# Mutating a minibinder against Staphylococcus UreE

The starting design is a helical minibinder of 91 residues that sits against a largely helical patch on the urease accessory protein UreE from Staphylococcus. All structures and effects described here are predictions from a structural model, and none has been checked by experiment.

Target sequence: MIVEEIQGNIAHLSPDEKNIHTEKVYLENSDLVKRIQRVTTDHGNEIGIRLKNPIDLQYGDILYKDDDNMIIVDVNSEDLLVIKPRSLKEMGDIAHQLGNRHMPAQFTETEMLVQYDYLVEDLLKDLGIPYSHEARKVNQAFRHIGHSHD

Starting design: SKKEEVRKLREKLIGESIEAINNAKNKEEAKDAVNDVIREVFKEAFKTLGLSWQEKFKYMKRIQPHRHEPEAAFAAAVDVAADVEEAADAQ

In silico complex, binder last:
């Protein structure tokens, strides 16, 4: 089987549309940006991904769906530094410093997320900025600055 | 000399990592303790040599994939520490 386009995302499906046999492709964060790759479902089925459009995969993307079966993208947990600045000034400072160091990041309303790195943890300790070292599923790829598309 | 300072830090890495592994109650505790030693030792070594972020990053990337296995992390760190010590001569 070759998948050339994403059929949608499970976030937009009704409960009835999700109540079918479902297989998952568990991807590492670094695999989410791969337009061409060979993958295996959690049921042992091999599929080829060859996306026509330069888009990233993300959690819940539908690779295949019919009335009885669905194959979706899932993600493995990422080892993260979850940065919890106490103020806008602190958020601005750490975001600027890590941006200068070309560290990809994602943001919630209150947190900055980066993949675990020895040097980043040392920097956070030196700056006294609150953080936690956590494993989380990250729905989208961490991308380097200047790579907003393939 | 900078090389001698880095050599002492490599000896500290070895001694403290072995102690951390031997004293740990379980693999998770050993992992955390070894990674703390690695991070502390290389922070000091890199400060001694005045390395750029890119130079530090290049070294630490060799250890990073092994961080979940305490003995593998230790072995990778020892190999990297030897190369950092040799680089101290080039300065």
């Amino acid at each position: 089987m070759i998948v050339e386009e994403i059929q949608g995302n499970i976030a937009h499906l009704s409960p009835d549309e999700k109540n079918i046999h479902t297989e998952k492709v568990y991807l590492e964060n670094s695999d989410l940006v791969k337009r061409i790759q060979r993958v295996t479902t959690d049921h042992g089925n091999e599929i080829g991904i060859r996306l026509k459009n330069p888009i990233d995969l993300q959690y819940g993307d539908i690779l295949y769906k019919d009335d009885d079966n669905m194959i979706i993208v899932d993600v493995n947990s990422e080892d993260l530094l979850v940065i919890k600045p106490r103020s806008l000034k602190e958020m601005g400072d750490i975001a600027h410093q890590l941006g200068n160091r070309h560290m990809p990041a994602q943001f919630t309303e209150t947190e900055m997320l980066v993949q675990y790195d020895y040097l980043v943890e040392d920097l956070l300790k030196d700056l006294g900025i609150p953080y936690s070292h956590e494993a989380r599923k990250v729905n989208q790829a961490f991308r380097h600055i200047g790579h907003s598309h393939d | 000399s900078k090389k001698e300072e880095v050599r002492k830090l490599r000896e500290k890495l070895i001694g403290e990592s072995i102690e951390a592994i031997n004293n740990a109650k379980n693999k998770e505790e050993a992992k955390d303790a070894v990674n703390d030693v690695i991070r502390e030792v290389f922070k000091e070594a890199f400060k001694t040599l005045g390395l750029s972020w890119q130079e530090k990053f290049k070294y630490m990337k060799r250890i990073q994939p092994h961080r979940h296995e305490p003995e593998a992390a230790f072995a990778a760190a020892v190999d990297v520490a030897a190369d950092v010590e040799e680089a101290a001569d080039a300065q």

The binder's second and third helices form most of the interface. Its Asn35, Ile38, Met60, Ile63 and Gln64 gather around target Tyr118, while Trp53, Lys56, Phe57 and Met60 lie against target Leu119. Salt bridges flank this center: binder Arg39 pairs with target Glu121 and Asp122, binder Lys43 with target Asp126, and binder Arg67 with target Asp79.

Every mutation below is in the binder. Each variant is compared with the parent sequence, meaning the best design up to that point.

## Arg67 to Leu

Binder Arg67, in the third helix, forms a salt bridge with target Asp79 and rests against target Tyr116. Swap in Leu and the binder is predicted to end up much weaker, with no reliable placement on the target. Leucine is shorter and uncharged, so losing the salt bridge is a likely cause.

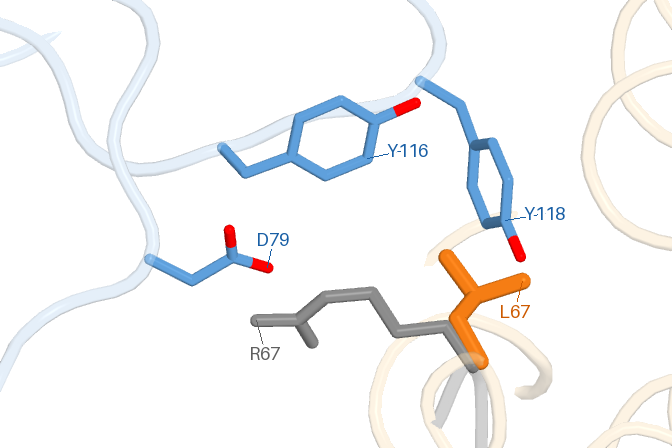
Arg67 to Leu, overlaid on the parent pose near target Asp79, Tyr116 and Tyr118, with the old side chain gray, the new one orange and target residues blue. Only one of the repeated predictions is pictured each time, with dashes for its possible hydrogen bonds; the text goes by what most predictions agree on, which may be fewer bonds.

## Arg10 to Lys

Binder Arg10 lies in the first helix and makes no lasting contact with the target. The Lys variant is modelled as binding about as tightly as the parent sequence. Lys10 also stays clear of the target and keeps the positive charge, which probably explains the indifference. The parent keeps Arg10.

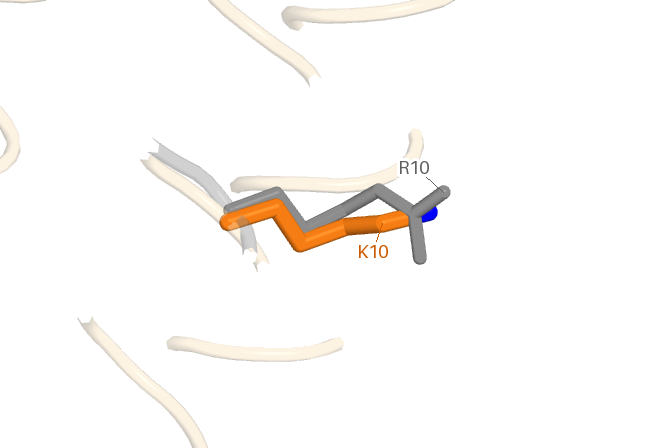
Arg10 to Lys, with no target residue close enough to draw.

## Lys43 to Glu and Phe46 to Met

In the second helix, binder Lys43 leans on target Asp122 and pairs with Asp126, while binder Phe46 only grazes target Leu119. With Glu43 and Met46, the binder is predicted to hold the target far less tightly. No dependable pose emerges. A glutamate facing two aspartates would plausibly be repelled, though its effect cannot be separated from that of Met46.

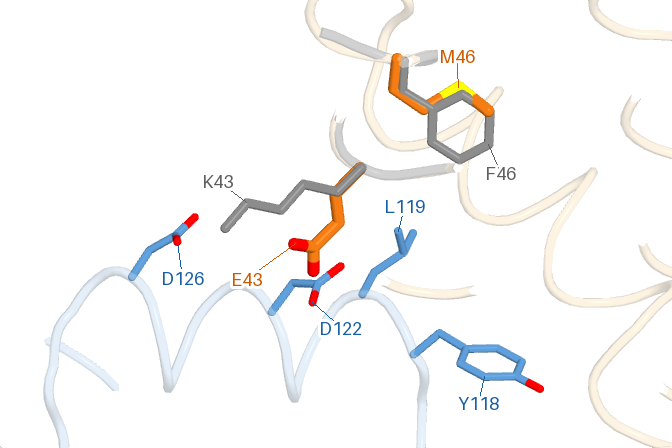
Lys43 to Glu and Phe46 to Met, overlaid on the parent pose beside target Tyr118, Leu119, Asp122 and Asp126.

## Lys56 to Leu

Binder Lys56, in the third helix, lies against target Leu119. The Leu variant is expected to lose much of its affinity, and the model cannot place it with confidence. The contacts do not explain this, since leucine seems a natural partner for leucine. Perhaps the flexible lysine chain fits where a branched one cannot.

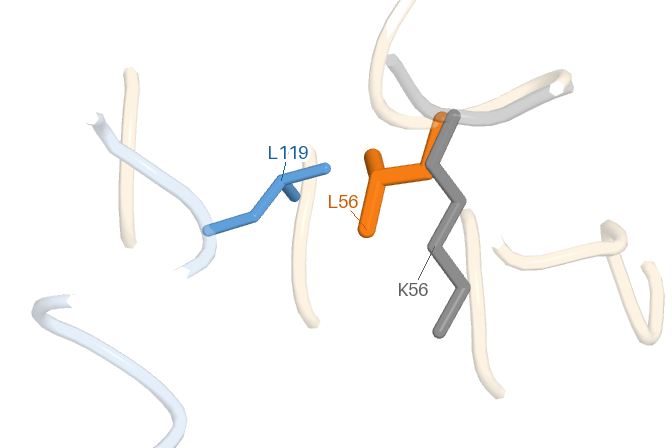
Lys56 to Leu, overlaid on the parent pose next to target Leu119.

## Arg67 to Met

Binder Arg67, the partner of target Asp79 and Tyr116, now becomes methionine. Predicted engagement of the target wanes sharply, leaving no settled pose. Methionine retains much of arginine's reach and flexibility, so together with the Leu result this points to the charged tip as the missing feature.

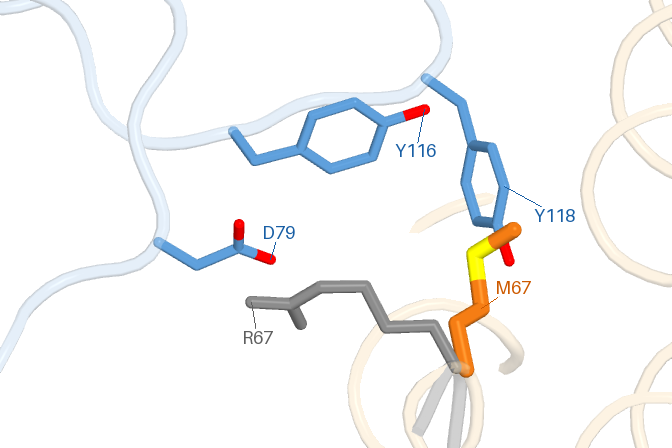
Arg67 to Met, overlaid on the parent pose near target Asp79, Tyr116 and Tyr118.

## Met60 to Tyr and His68 to Phe

Binder Met60 spans target Tyr118 and Leu119, and binder His68, in the loop after the third helix, touches target Asp79. Against the parent sequence, computed binding is far worse, and the pose is uncertain. A rigid tyrosine may crowd the center of the interface, and phenylalanine offers an aspartate no polar partner. Either could be responsible.

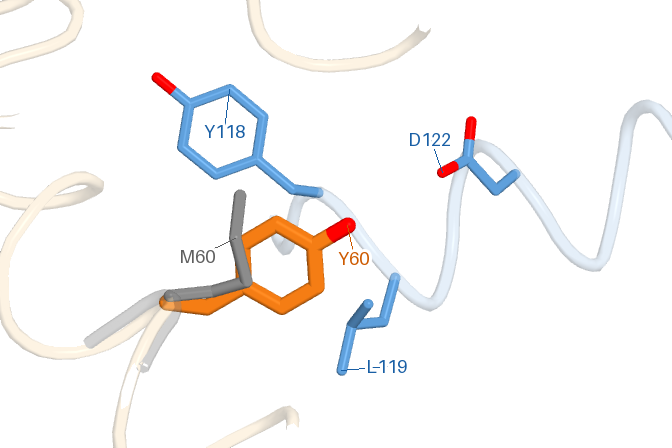
Met60 to Tyr, overlaid on the parent pose beside target Tyr118, Leu119 and Asp122.

## Arg39 to Glu and Ile63 to Val

Binder Arg39 forms salt bridges with target Glu121 and Asp122 and also touches Tyr118 and the like-charged Lys125. Binder Ile63 sits against target Tyr118. Swap in Glu39 and Val63 and the modelled binder comes out much weaker, without a trustworthy pose. Charge reversal beside two acidic residues is the likelier cause, although the smaller valine may also loosen the packing.

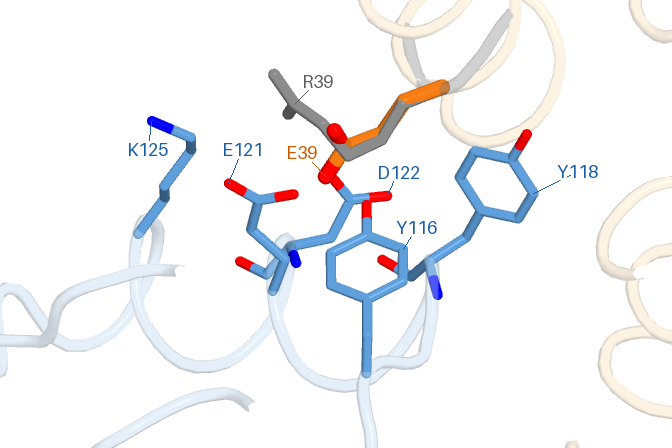
Arg39 to Glu, overlaid on the parent pose near target Tyr116, Tyr118, Glu121, Asp122 and Lys125.

## Met60 to Tyr and Arg67 to Ile

These mutations replace binder Met60, which covers target Tyr118 and Leu119, and binder Arg67, which reaches target Asp79 and Tyr116. The result is predicted to be a far looser binder than the parent, with no well-defined placement. Losing the arginine could suffice, as the single mutations suggest, so this says little about Tyr60.

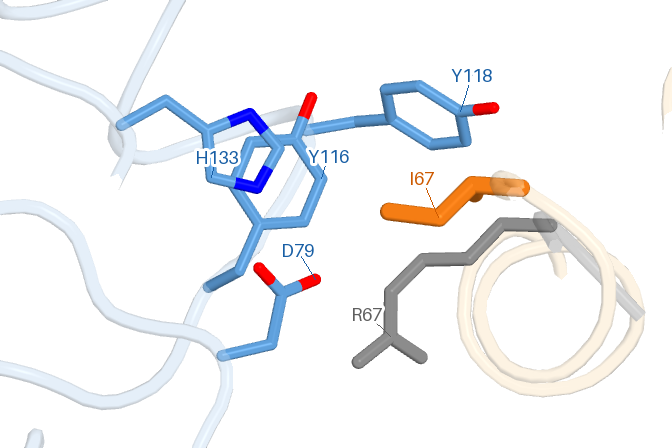
Arg67 to Ile, with target Asp79, Tyr116, Tyr118 and His133.

## Ala88 to Pro

Binder Ala88 sits in the C-terminal tail and has no regular contact with the target. With Pro, the binder appears in the model to bind more tightly, and this variant becomes the parent sequence. Pro88 makes no lasting contact either, so the interface does not explain the gain. Proline restricts the backbone and may steady the end of the chain.

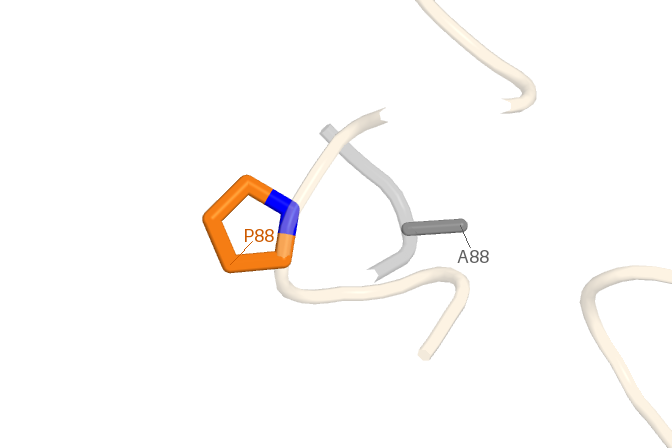
Ala88 to Pro, with no target residue within drawing range.

## Arg39 to Leu and Gln64 to Ile

Binder Arg39 pairs with target Glu121 and Asp122 beside Lys125. Binder Gln64 hydrogen-bonds to the backbone of target Tyr116 and lies against Tyr118. The Leu39 and Ile64 variant is expected to lose affinity heavily, and its position on the target is unresolved. Neither new side chain can form a salt bridge or hydrogen bond, which probably matters, but their shares are unknown.

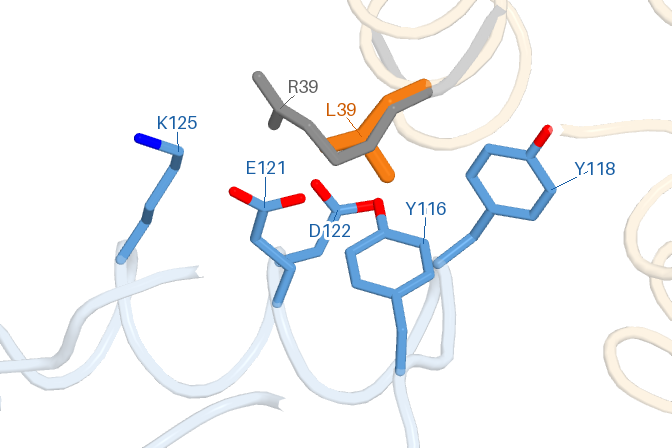
Arg39 to Leu, overlaid on the parent pose near target Tyr116, Tyr118, Glu121, Asp122 and Lys125.

## Arg39 to Tyr and Phe46 to Asn

Binder Arg39, which bridges target Glu121 and Asp122, changes along with binder Phe46, which brushes target Leu119. Modelled engagement falls steeply, and no convincing pose remains. Tyrosine can donate a hydrogen bond but lacks the positive charge, as do the other replacements at position 39. Asn46 may add to the loss by removing hydrophobic bulk.

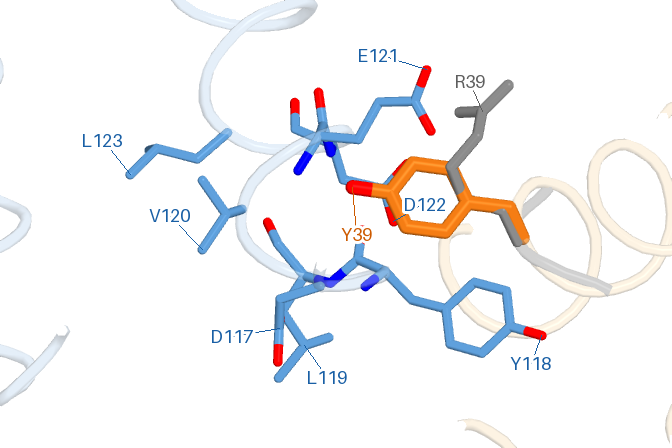
Arg39 to Tyr, overlaid on the parent pose beside target residues Asp117 through Leu123.

## Lys8 to Glu

Binder Lys8, in the first helix, has no persistent contact with the target. Relative to the parent sequence, the Glu variant is computed to bind far worse and has no reliable pose. No lost contact accounts for this. The reversal might upset charge pairing within the binder or weaken its overall attraction to an acidic surface.

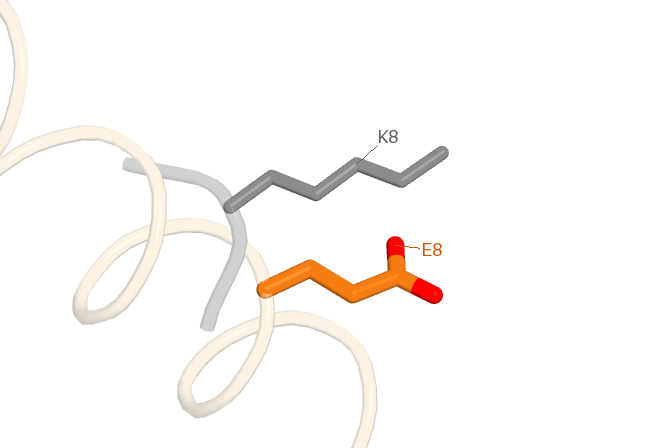
Lys8 to Glu, with no target residue near enough to show.

## Ser52 to Pro and Asp83 to Ala

Binder Ser52 lies in the loop leading into the third helix and binder Asp83 in the fourth helix, neither in steady contact with the target. Swap in Pro52 and Ala83 and the binder is predicted to end up stronger, so both pass into the parent sequence. The new residues also stay off the target, leaving the gain unexplained by contacts. Proline may stiffen the loop just before binder Trp53, while alanine favors a helix and removes a negative charge. Neither is tested alone.

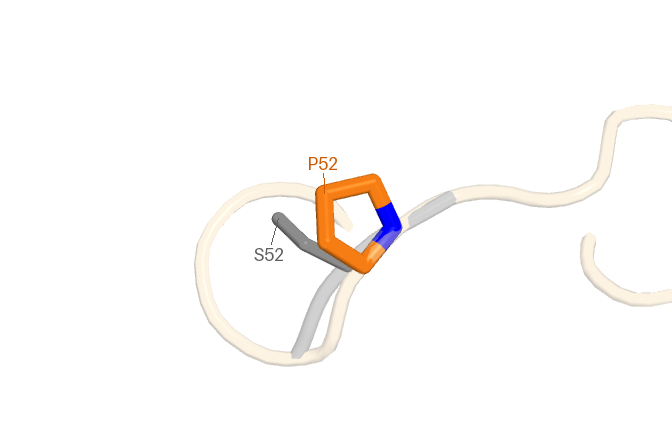
Ser52 to Pro, with no target residue close enough to draw.

## Thr48 to Ile and Phe74 to Leu

Binder Thr48, in the second helix, and Phe74, in the fourth, make no sustained target contact. With Ile48 and Leu74, the design is modelled as a much looser binder than the parent and cannot be placed reliably. The interface offers no explanation. A change in the binder's own packing is possible, from either mutation or both.

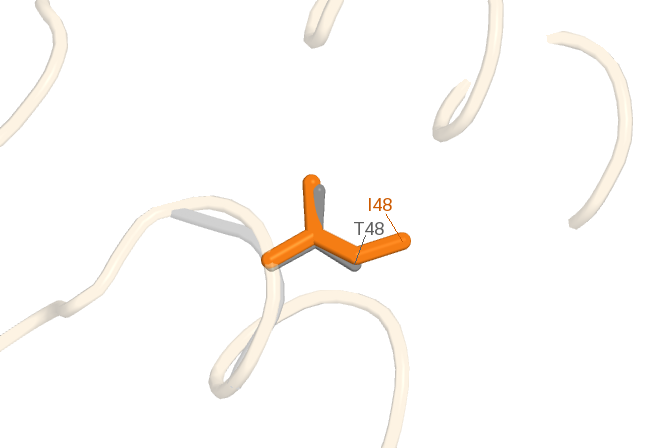
Thr48 to Ile, overlaid on the parent pose, with no target residue in range.

## Asp79 to Glu

The binder's own Asp79, distinct from the target residue of that number, sits in the fourth helix without lasting target contact. With Glu, the binder is predicted to bind about as tightly as before. Glu79 keeps the charge and likewise stays off the target, so little presumably changes. The parent retains Asp79.

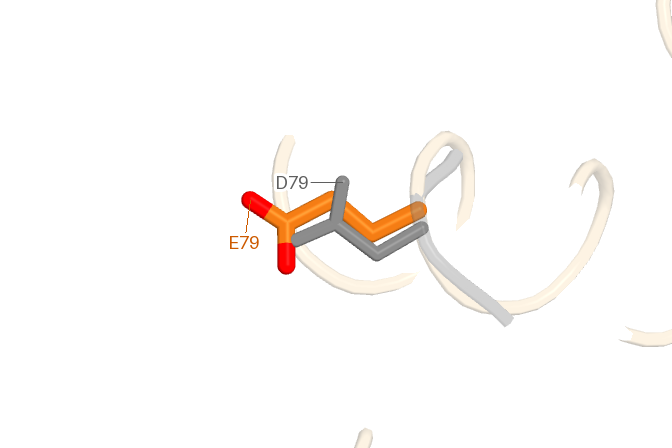
Binder Asp79 to Glu, with no target residue near enough to show.

## Asn35 to Phe and Arg67 to Ile

Binder Asn35 touches and hydrogen-bonds to target Tyr118, while binder Arg67 contacts target Asp79 and Tyr116. The Phe35 and Ile67 variant is expected to give up much of its affinity, and no clear pose forms. Phenylalanine cannot keep the hydrogen bond, but every variant lacking Arg67 fares this badly, so the cost of Phe35 itself is unknown.

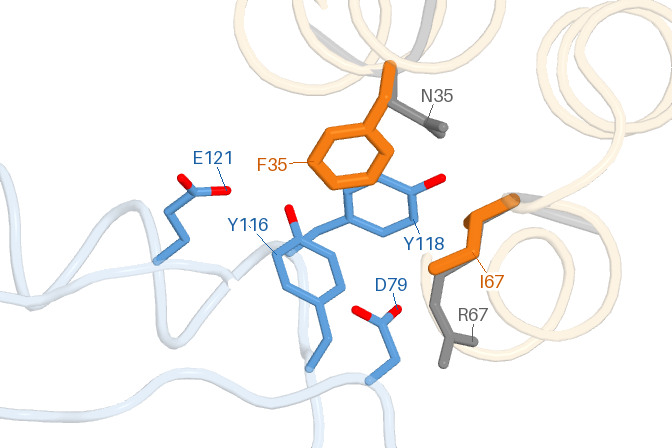
Arg67 to Ile and Asn35 to Phe, overlaid on the parent pose near target Asp79, Tyr116, Tyr118 and Glu121.

## Phe57 to Arg and Phe74 to Leu

Binder Phe57, in the third helix, rests on target Leu119, and binder Phe74 has no steady target contact. With Arg57 and Leu74, predicted engagement intensifies, and both mutations are carried forward. Arg57 keeps the contact with target Leu119, reaches Met103 and forms a salt bridge with Asp117, while Leu74 stays off the target.

Arginine plausibly suits this spot because its long chain can cover hydrophobic surface while its tip meets an acid, though neither mutation is isolated. Leu74 is evidently tolerated here, which casts suspicion on Ile48 in the earlier pairing.

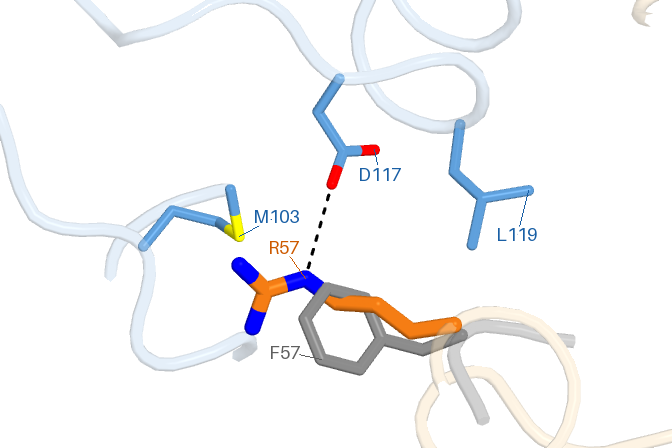
Phe57 to Arg, with target Met103, Asp117 and Leu119.

## The final design

The best design carries Ser52 to Pro, Phe57 to Arg, Phe74 to Leu, Asp83 to Ala and Ala88 to Pro. It is predicted to bind far better than the starting design, with a confidently modelled interface.

Final sequence: SKKEEVRKLREKLIGESIEAINNAKNKEEAKDAVNDVIREVFKEAFKTLGLPWQEKRKYMKRIQPHRHEPEAALAAAVDVAAAVEEAPDAQ

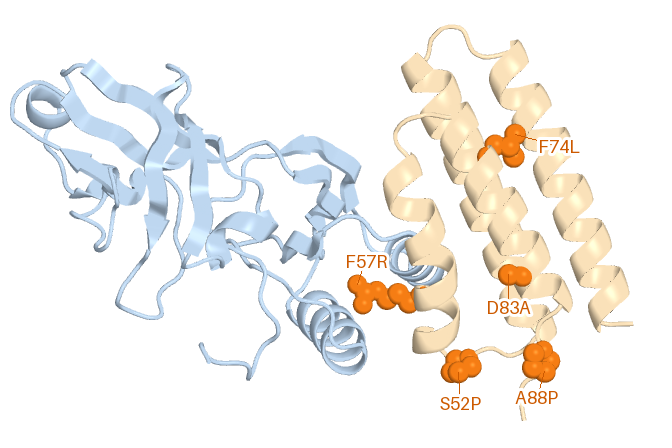
The final complex, with the target pale blue, the binder pale orange and side chains that differ from the start shown as orange spheres.

## What this target wants from a binder

The predictions favor close packing around target Tyr118 and Leu119. Binder Ile38, Met60 and Ile63 give the tyrosine hydrophobic neighbors, while Phe46, Trp53, Met60 and the long chains of Lys56 and Arg57 cover the leucine. Trp53 also reaches target Arg101 and Val120. Binder Asn35 and Gln64 add hydrogen bonds, to target Tyr118 and the Tyr116 backbone respectively. Most of these roles are inferred from the pose rather than from single mutations.

Around this center, the predictions favor long, positively charged side chains facing the target's acids: binder Arg39 for Glu121 and Asp122, Lys43 for Asp126, Arg57 for Asp117, and Arg67 for Asp79. The evidence is clearest at position 67, where single mutations remove the charge.

The predictions argue against hydrophobic or acidic replacements for these basic residues, against Leu at binder position 56 and, less certainly, against Tyr at 60. Positions away from the interface also need care: the model favors Pro88 and the pairing of Pro52 with Ala83, but strongly disfavors Glu8.